# Side-chain edits at the interface of a minibinder with Pcc1

The target is Pcc1 from the Leotiomyceta fungi, a small protein annotated as a transcription factor. Its binding site comprises a long helix and the neighbouring strand. The binder has 71 residues and meets this site with two helices and their connecting loop.

Target sequence: MAAQSDPEFPCSLTIDVPLPTARLASAALQSLRVDQELSPLVRRSFSTIPSPNSPTASSSSSSSPENTVLRTEYKATTNRMLRVAVNGFMESLSTVLGVMEELDVDVLGRDQ

Starting binder sequence: SRLMMLRRMLRETKRKIRLLEILMEQIKKGEVEFNIPEDGRKGDYEMFEDDKEEAEERAAELEEMIEEVLN

Predicted structure:
Amino acid sequence: MAAQSDPEFPCSLTIDVPLPTARLASAALQSLRVDQELSPLVRRSFSTIPSPNSPTASSSSSSSPENTVLRTEYKATTNRMLRVAVNGFMESLSTVLGVMEELDVDVLGRDQ
Amino acid sequence: SRLMMLRRMLRETKRKIRLLEILMEQIKKGEVEFNIPEDGRKGDYEMFEDDKEEAEERAAELEEMIEEVLN
Repeated sequence: MAAQSDPEFPCSLTIDVPLPTARLASAALQSLRVDQELSPLVRRSFSTIPSPNSPTASSSSSSSPENTVLRTEYKATTNRMLRVAVNGFMESLSTVLGVMEELDVDVLGRDQ
Repeated sequence: SRLMMLRRMLRETKRKIRLLEILMEQIKKGEVEFNIPEDGRKGDYEMFEDDKEEAEERAAELEEMIEEVLN
């Protein structure tokens, strides 16, 4: 059995961005999902996943893992289109995080 | 104000640098796969490294502009 791949979108990339809280990760996902014009040459998927580095403070607790990592998957027809998509993602995420910083606290690059 | 705008731009640039560092670290660990059928491309790592260097230069420019406003 041949492994399935999308022959029209041979270039792919998955980015995991750790964020401070699950609330921020969910808000970023929701904002990015709404704000999109996709090129027909790129496919995009967002999700949140638990951090592989769970905090040790409550690692032995029986609590559910929190989904603090924003996972973004891109597939593109060419590597150039993939890079364009990744740059757009970073710009959009930076904008979303900047808005969250103004409405909330403790975002990635908060320096007071 | 002009100073607040420059500081906001600097924070945004620093966020981009951090996001690029996250991506480059994941590429280095092999957690990101570039499935490129031909050309033997060097490098999306090198391209993102160039993007990071450009952003670091931009941050330095913004820091200089902020110092000029404060003087």

All structures and outcomes described here are computed, and none has been measured. Each variant is made from, and compared with, the best design so far, called the parent sequence. Edits always refer to binder residues.

## The binder helices and the target helix

The first variant combines Arg8Lys and Asp51Asn. Arg8, in the binder's first helix, forms a salt bridge with target Glu102, while Asp51, in the second, only grazes target Asn87. Predicted binding is essentially unchanged, and the starting design remains the parent sequence. Lys8 keeps the positive charge and the salt bridge, and Asn51 makes no lasting contact.

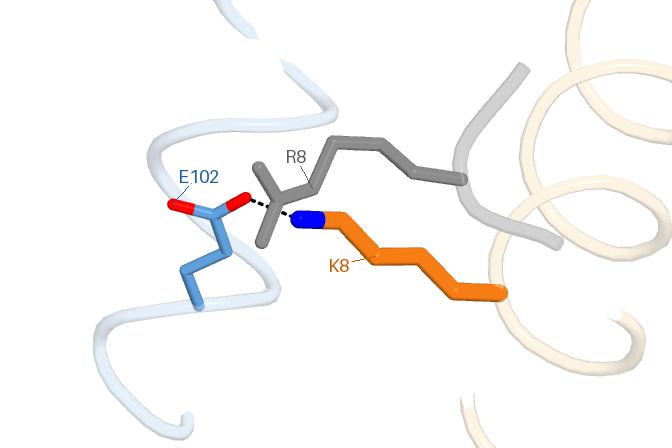
Arg8Lys beside target Glu102, with the old side chain in gray, the new one in orange and target residues in blue. Throughout, dashed lines are the polar contacts of just the one model drawn; only those that persist from model to model count as bonds in the text.

Leu19Lys and Ile22Leu alter the first helix, where Leu19 rests against target Met90 and Leu93, and Ile22 against target Val17 and Pro18. The pair is predicted to impair binding and is not kept. The model cannot place this variant reliably, so its contacts are unknown. A charge introduced among nonpolar side chains is a plausible cause.

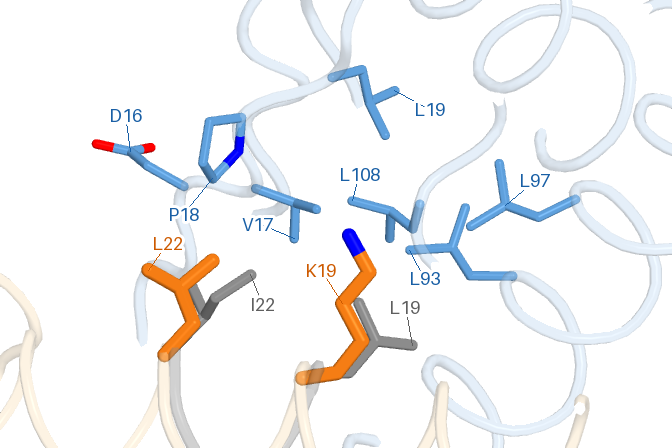
Leu19Lys and Ile22Leu, superimposed on the parent pose, near target Val17, Pro18, Leu93 and Leu97.

Arg11Leu replaces a first-helix arginine that pairs with target Glu101. By the model, the variant is about as likely to bind as the parent sequence, which stays in place. Leu11 has no steady partner, but binder Pro37 now meets target Cys11 and binder Asp51 hydrogen-bonds to target Asn87. The salt bridge appears either dispensable or offset by these gains.

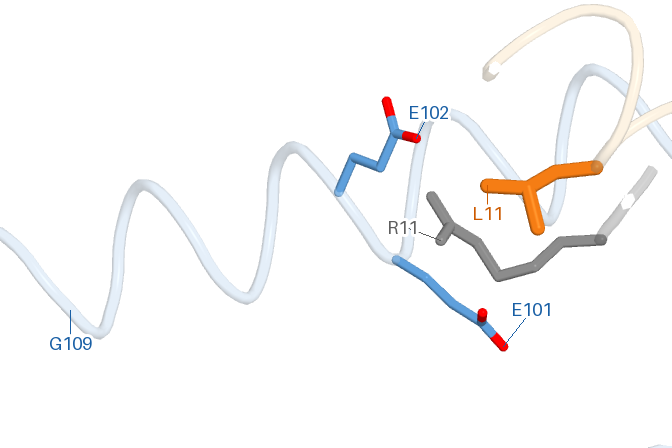
Arg11Leu with target Glu101, Glu102 and Gly109.

Leu19Gln and Phe48Val change one residue in each helix, Leu19 lying against target Met90 and Leu93, and Phe48 against target Val86. The model finds this variant less likely to bind, and it is set aside. No dependable bound arrangement emerges. A polar amide at 19 and a shorter side chain at 48 could each weaken nonpolar packing, and their effects cannot be separated.

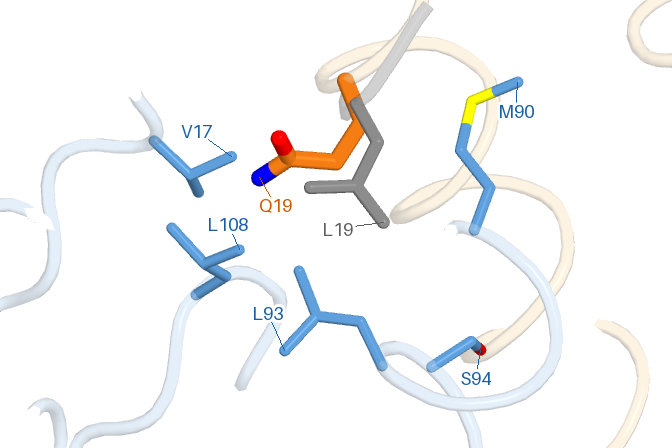
Leu19Gln, superimposed on the parent pose, near target Val17, Met90, Leu93 and Ser94.

The next variant carries Arg18Met, Glu33Phe and Phe48His. Arg18, in the first helix, leans on target Leu108; Glu33, in the loop, skims target Ser12 and Leu13; and Phe48 covers target Val86. Together the edits are predicted to impair binding, and none is retained. The binder's placement is uncertain, so contacts offer no explanation, although replacing Phe48 with a more polar ring may contribute.

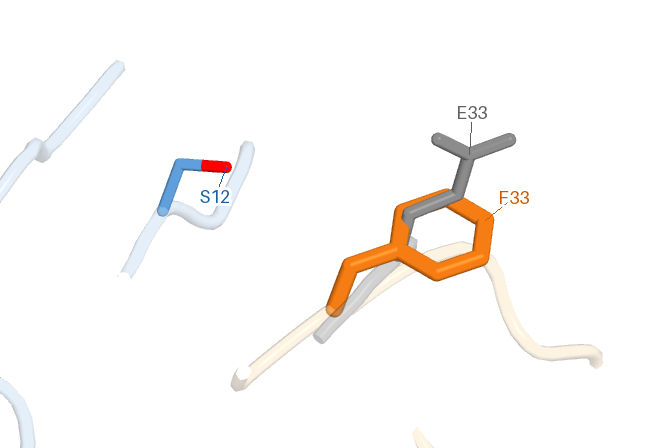
Glu33Phe beside target Ser12.

Arg15Ile and Asp51Phe replace a charged residue in each helix. Arg15 hydrogen-bonds to the side chain and backbone of target Ser94, lies against target Leu97 and pairs with target Glu101, whereas Asp51 scarcely reaches target Asn87. The edits are predicted to improve binding, and the variant becomes the parent sequence. Ile15 sits against target Ser94 and Leu97, and Phe51 against target Arg83 and Asn87. Binder Arg11, Glu12 and Lys16 also gain contacts with target Glu102, Thr95 and Asn87, respectively. Burying more nonpolar surface probably outweighs the lost polar bonds, though neither edit can be credited alone.

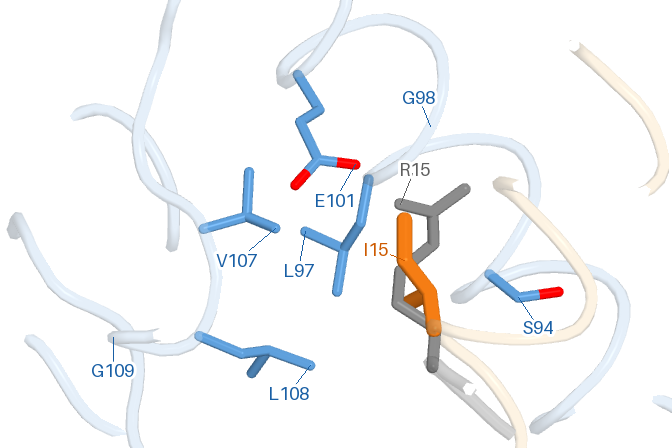
Arg15Ile with target Ser94, Leu97, Gly98 and Glu101.

Arg11Lys and Glu12Arg alter neighbours in the first helix. Arg11 now lies against target Gly98 and forms salt bridges with target Glu101 and Glu102, while Glu12 touches target Thr95. The prediction hardly moves, and the parent sequence stands. Lys11 holds only Glu101, while Arg12 keeps the Thr95 contact and pairs with Glu102, against which binder Arg8 also settles. The charge pairing seems mainly to be redistributed.

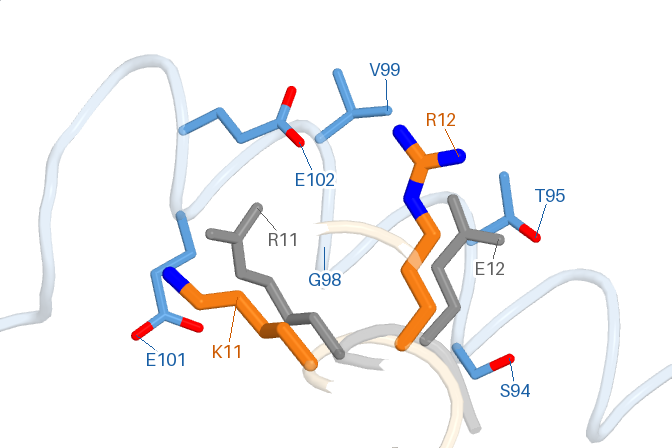
Arg11Lys and Glu12Arg facing target Thr95, Gly98, Glu101 and Glu102.

## Between the target helix and strand

Leu19Lys is made alone, at a leucine that now contacts target Met90, Leu93, Ser94 and Leu97. The variant is far less likely to bind, by the model, and is discarded. Lys19 only brushes the nonpolar residues around it, including target Val17, Met90, Leu93 and Leu97. The likely cost is lost packing together with a charge that has no partner, which could also explain the earlier result with Ile22Leu.

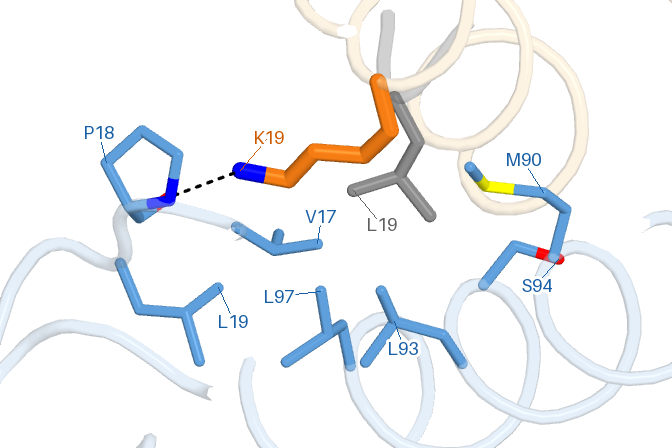
Leu19Lys among target Val17, Pro18, Met90, Leu93, Ser94 and Leu97.

Leu23Thr, one helical turn along, replaces a leucine that rests on target Ile15 and Met90. This edit is predicted to improve binding and is carried forward. Thr23 touches the same two residues only lightly, so the contacts do not explain the gain. A smaller side chain may let the surrounding surfaces fit together more easily.

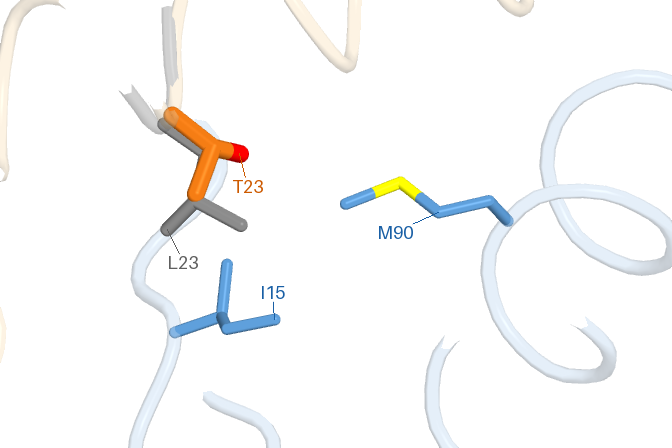
Leu23Thr beside target Ile15 and Met90.

## The binder loop and its flanking helices

Phe34Ile changes a loop residue lying against target Leu13. Modelled binding stays about the same, and the edit is not adopted. Ile34 still meets Leu13, which binder Phe48 now reaches as well, suggesting that this contact does not require a ring at position 34.

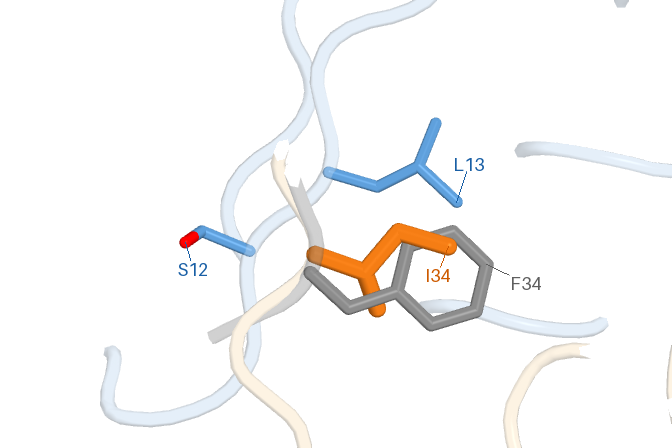
Phe34Ile with target Ser12 and Leu13.

Arg11Lys is next paired with Glu33Lys. In this parent sequence Arg11 leans on target Glu101, and Glu33 shares a backbone hydrogen bond with target Thr14. The model sees no clear difference, so neither edit is kept. Lys11 makes only glancing contacts, Lys33 preserves the hydrogen bond, and binder Pro37 comes against target Pro10. The charge reversal at 33 is probably tolerated because the bond involves only main-chain atoms.

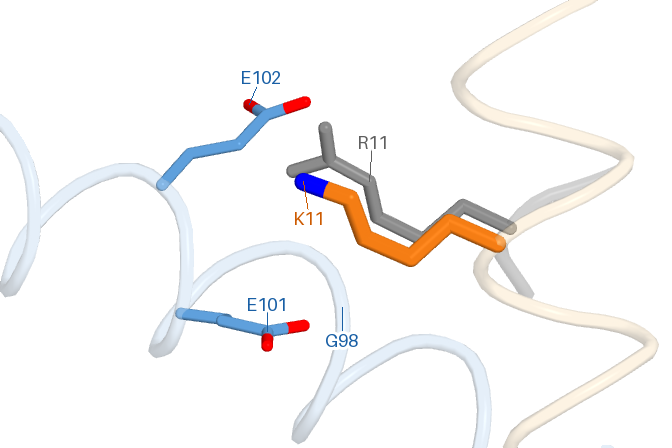
Arg11Lys near target Gly98, Glu101 and Glu102.

Glu33Leu and Phe48Asn replace the loop residue bonded to target Thr14 and the ring covering target Val86. By the model, the variant is less likely to bind, and the parent sequence is retained. Leu33 loses the backbone bond, and Asn48 hardly reaches Val86. Either loss could matter. The result resembles those of the earlier variants lacking Phe48, although each carries other edits.

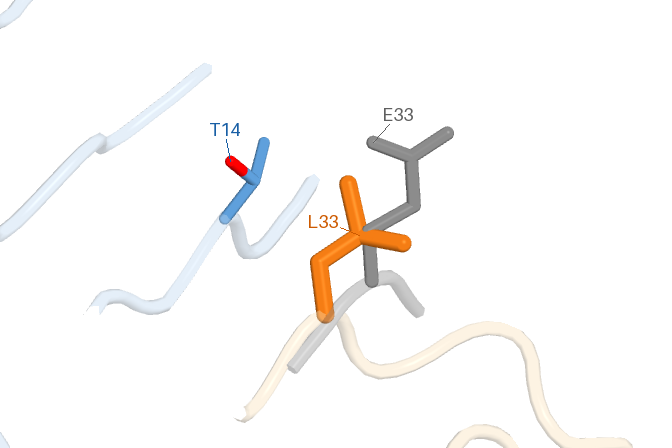
Glu33Leu beside target Thr14.

Ile22Leu, on its own, exchanges isomers at a first-helix position touching target Pro18. It is predicted to leave binding much as it is and is not taken up. Leu22 keeps the contact, so either branching pattern seems to fit. This further implicates Leu19Lys in the variant that combines the two edits.

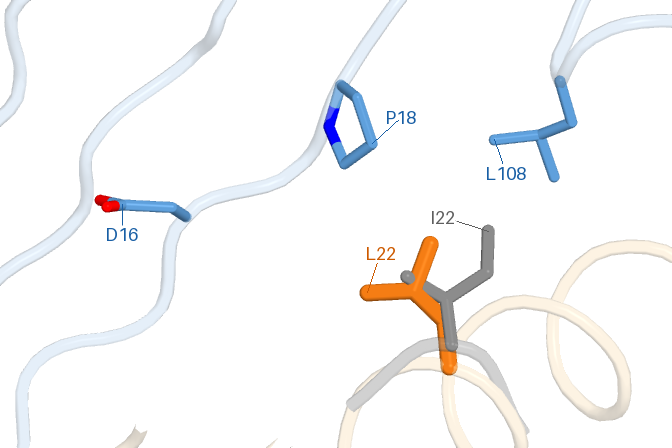
Ile22Leu with target Asp16, Pro18 and Leu108.

Phe34Gly and Asp44Leu affect the loop and the second helix. Phe34 rests on target Leu13, while Asp44, hydrogen-bonded to target Asn79 in the starting design, has no persistent partner at this stage. The model finds the variant more likely to bind, making it the new parent sequence. Gly34 keeps only faint contact, but Leu44 and binder Phe48 both close against Leu13. Binder Asn35 gains hydrogen bonds to target Pro10 and Ser12. The second helix appears to take over the covering of Leu13, and a more flexible loop may also help.

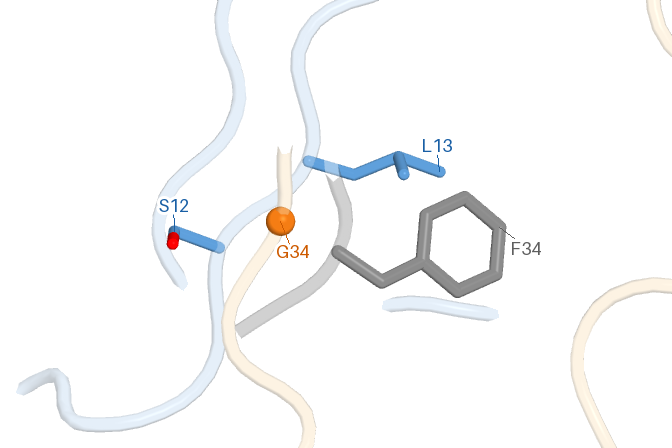
Phe34Gly beside target Ser12 and Leu13.

Ile36Val and Glu38Lys both fall in the loop, where Ile36 contacts target Leu82 and Glu38 has no regular partner on the target. Their predicted effect is neutral, leaving the parent sequence unchanged. Val36 meets target Leu13 and Leu82, Lys38 grazes target Asn79, and binder Arg11 loses its packing against target Glu101. The shorter branched side chain seems an adequate substitute at 36.

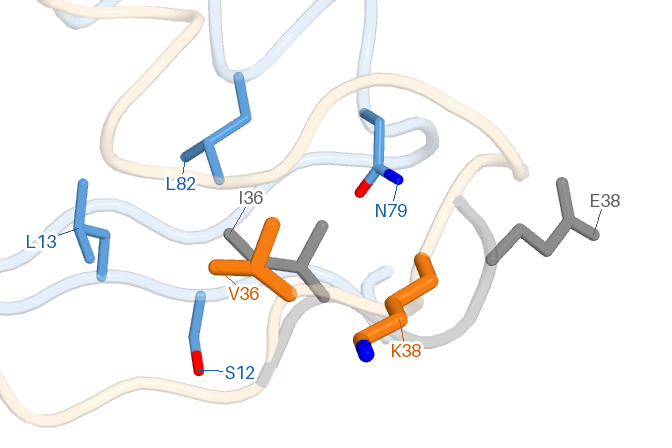
Ile36Val and Glu38Lys with target Ser12, Leu13, Asn79 and Leu82.

Another variant joins Glu12Arg, Glu33Pro and Gly34Tyr. Glu12 touches target Thr95, Glu33 makes the backbone bond to target Thr14, and Gly34 skims target Ser12 and Leu13. The combination is predicted to improve binding, and all three edits enter the parent sequence. Arg12 forms a salt bridge with target Glu102, Pro33 keeps the backbone bond while lying against Thr14, and Tyr34 covers Leu13. Proline can still accept a hydrogen bond through its carbonyl and may stiffen the loop. Glu12Arg brings no clear gain when paired with Arg11Lys, which hints at a role for the loop edits, but no edit is isolated.

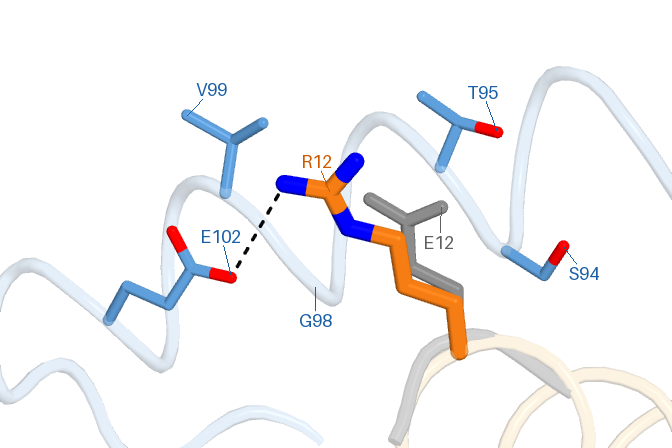
Glu12Arg near target Thr95, Gly98, Val99 and Glu102.

Leu44Gly removes a second-helix side chain that sits on target Leu13. The edit is predicted to impair binding severely and is rejected. Gly44 makes no stable contact, and binder Val32 also loses Leu13, although binder Gln26 gains packing against target Asp16. Leu44 probably supports a nonpolar cluster around Leu13, and glycine may additionally destabilize the helix.

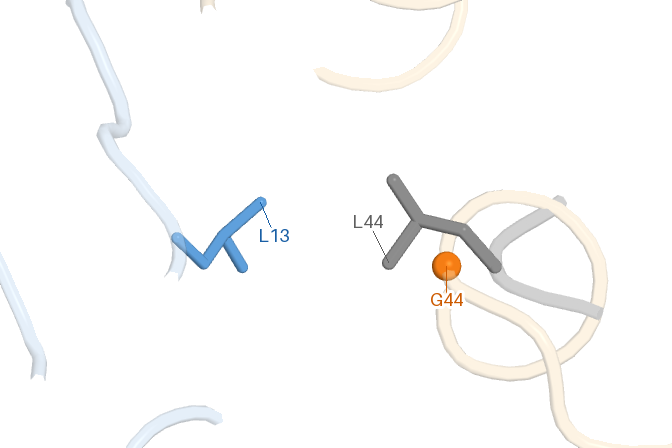
Leu44Gly beside target Leu13.

Ile36Thr places a hydroxyl group at the loop position that contacts target Leu82. The variant is about equally likely to bind, by the model, and does not replace the parent sequence. Thr36 only brushes target Pro10, Cys11 and Asn79. Binder Tyr34, however, now reaches Leu82 and hydrogen-bonds to Asn79, and binder Asn35 adds a hydrogen bond to target Ser12. These neighbours plausibly compensate for the lost packing.

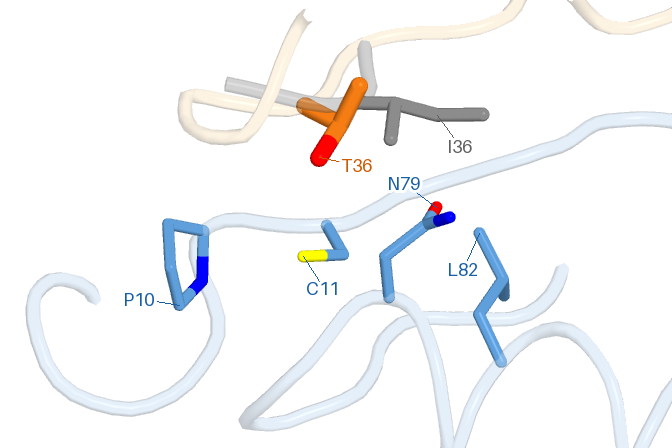
Ile36Thr with target Pro10, Cys11, Asn79 and Leu82.

## The whole interface

The best design overall is the variant that adds Glu12Arg, Glu33Pro and Gly34Tyr. Relative to the start, it carries Glu12Arg, Arg15Ile, Leu23Thr, Glu33Pro, Phe34Tyr, Asp44Leu and Asp51Phe. By the model it is far more likely to bind than the starting design, and its interface is predicted with confidence.

Final binder sequence: SRLMMLRRMLRRTKIKIRLLEITMEQIKKGEVPYNIPEDGRKGLYEMFEDFKEEAEERAAELEEMIEEVLN

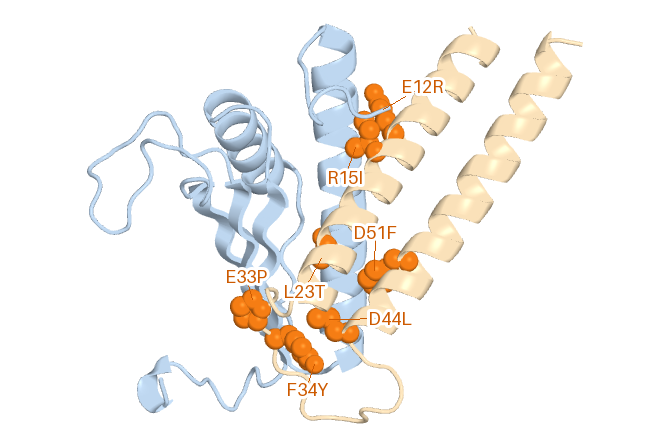
The final complex, with the target in pale blue, the binder in pale orange and side chains that differ from the start as orange spheres.

The predictions favor a nonpolar binder surface along the target helix. Binder Ile15 and Leu19 supply aliphatic side chains near target Leu93, Ser94 and Leu97, while binder Phe48 and Phe51 lay rings across target Arg83, Val86, Asn87 and Met90. Of these positions, only 19 is edited alone, so support for the others is less direct. Larger is not always preferred, since threonine is favored over leucine at binder position 23.

Along the target strand, the favored design surrounds target Leu13 with binder Val32, Tyr34, Leu44 and Phe48, and makes backbone hydrogen bonds from binder positions 33 and 35 to target Thr14 and Ser12. Basic binder residues at 8, 11, 12, 16 and 58 complement target Glu91, Glu101 and Glu102, although none of these salt bridges is shown to be essential. Binder positions 11, 22, 34 and 36 each accept more than one side chain.

The predictions argue most strongly against lysine at binder position 19 and glycine at 44. With less certainty, they also disfavor a polar amide at 19, a smaller or more polar residue at 48, and loop changes that break the backbone bond to target Thr14.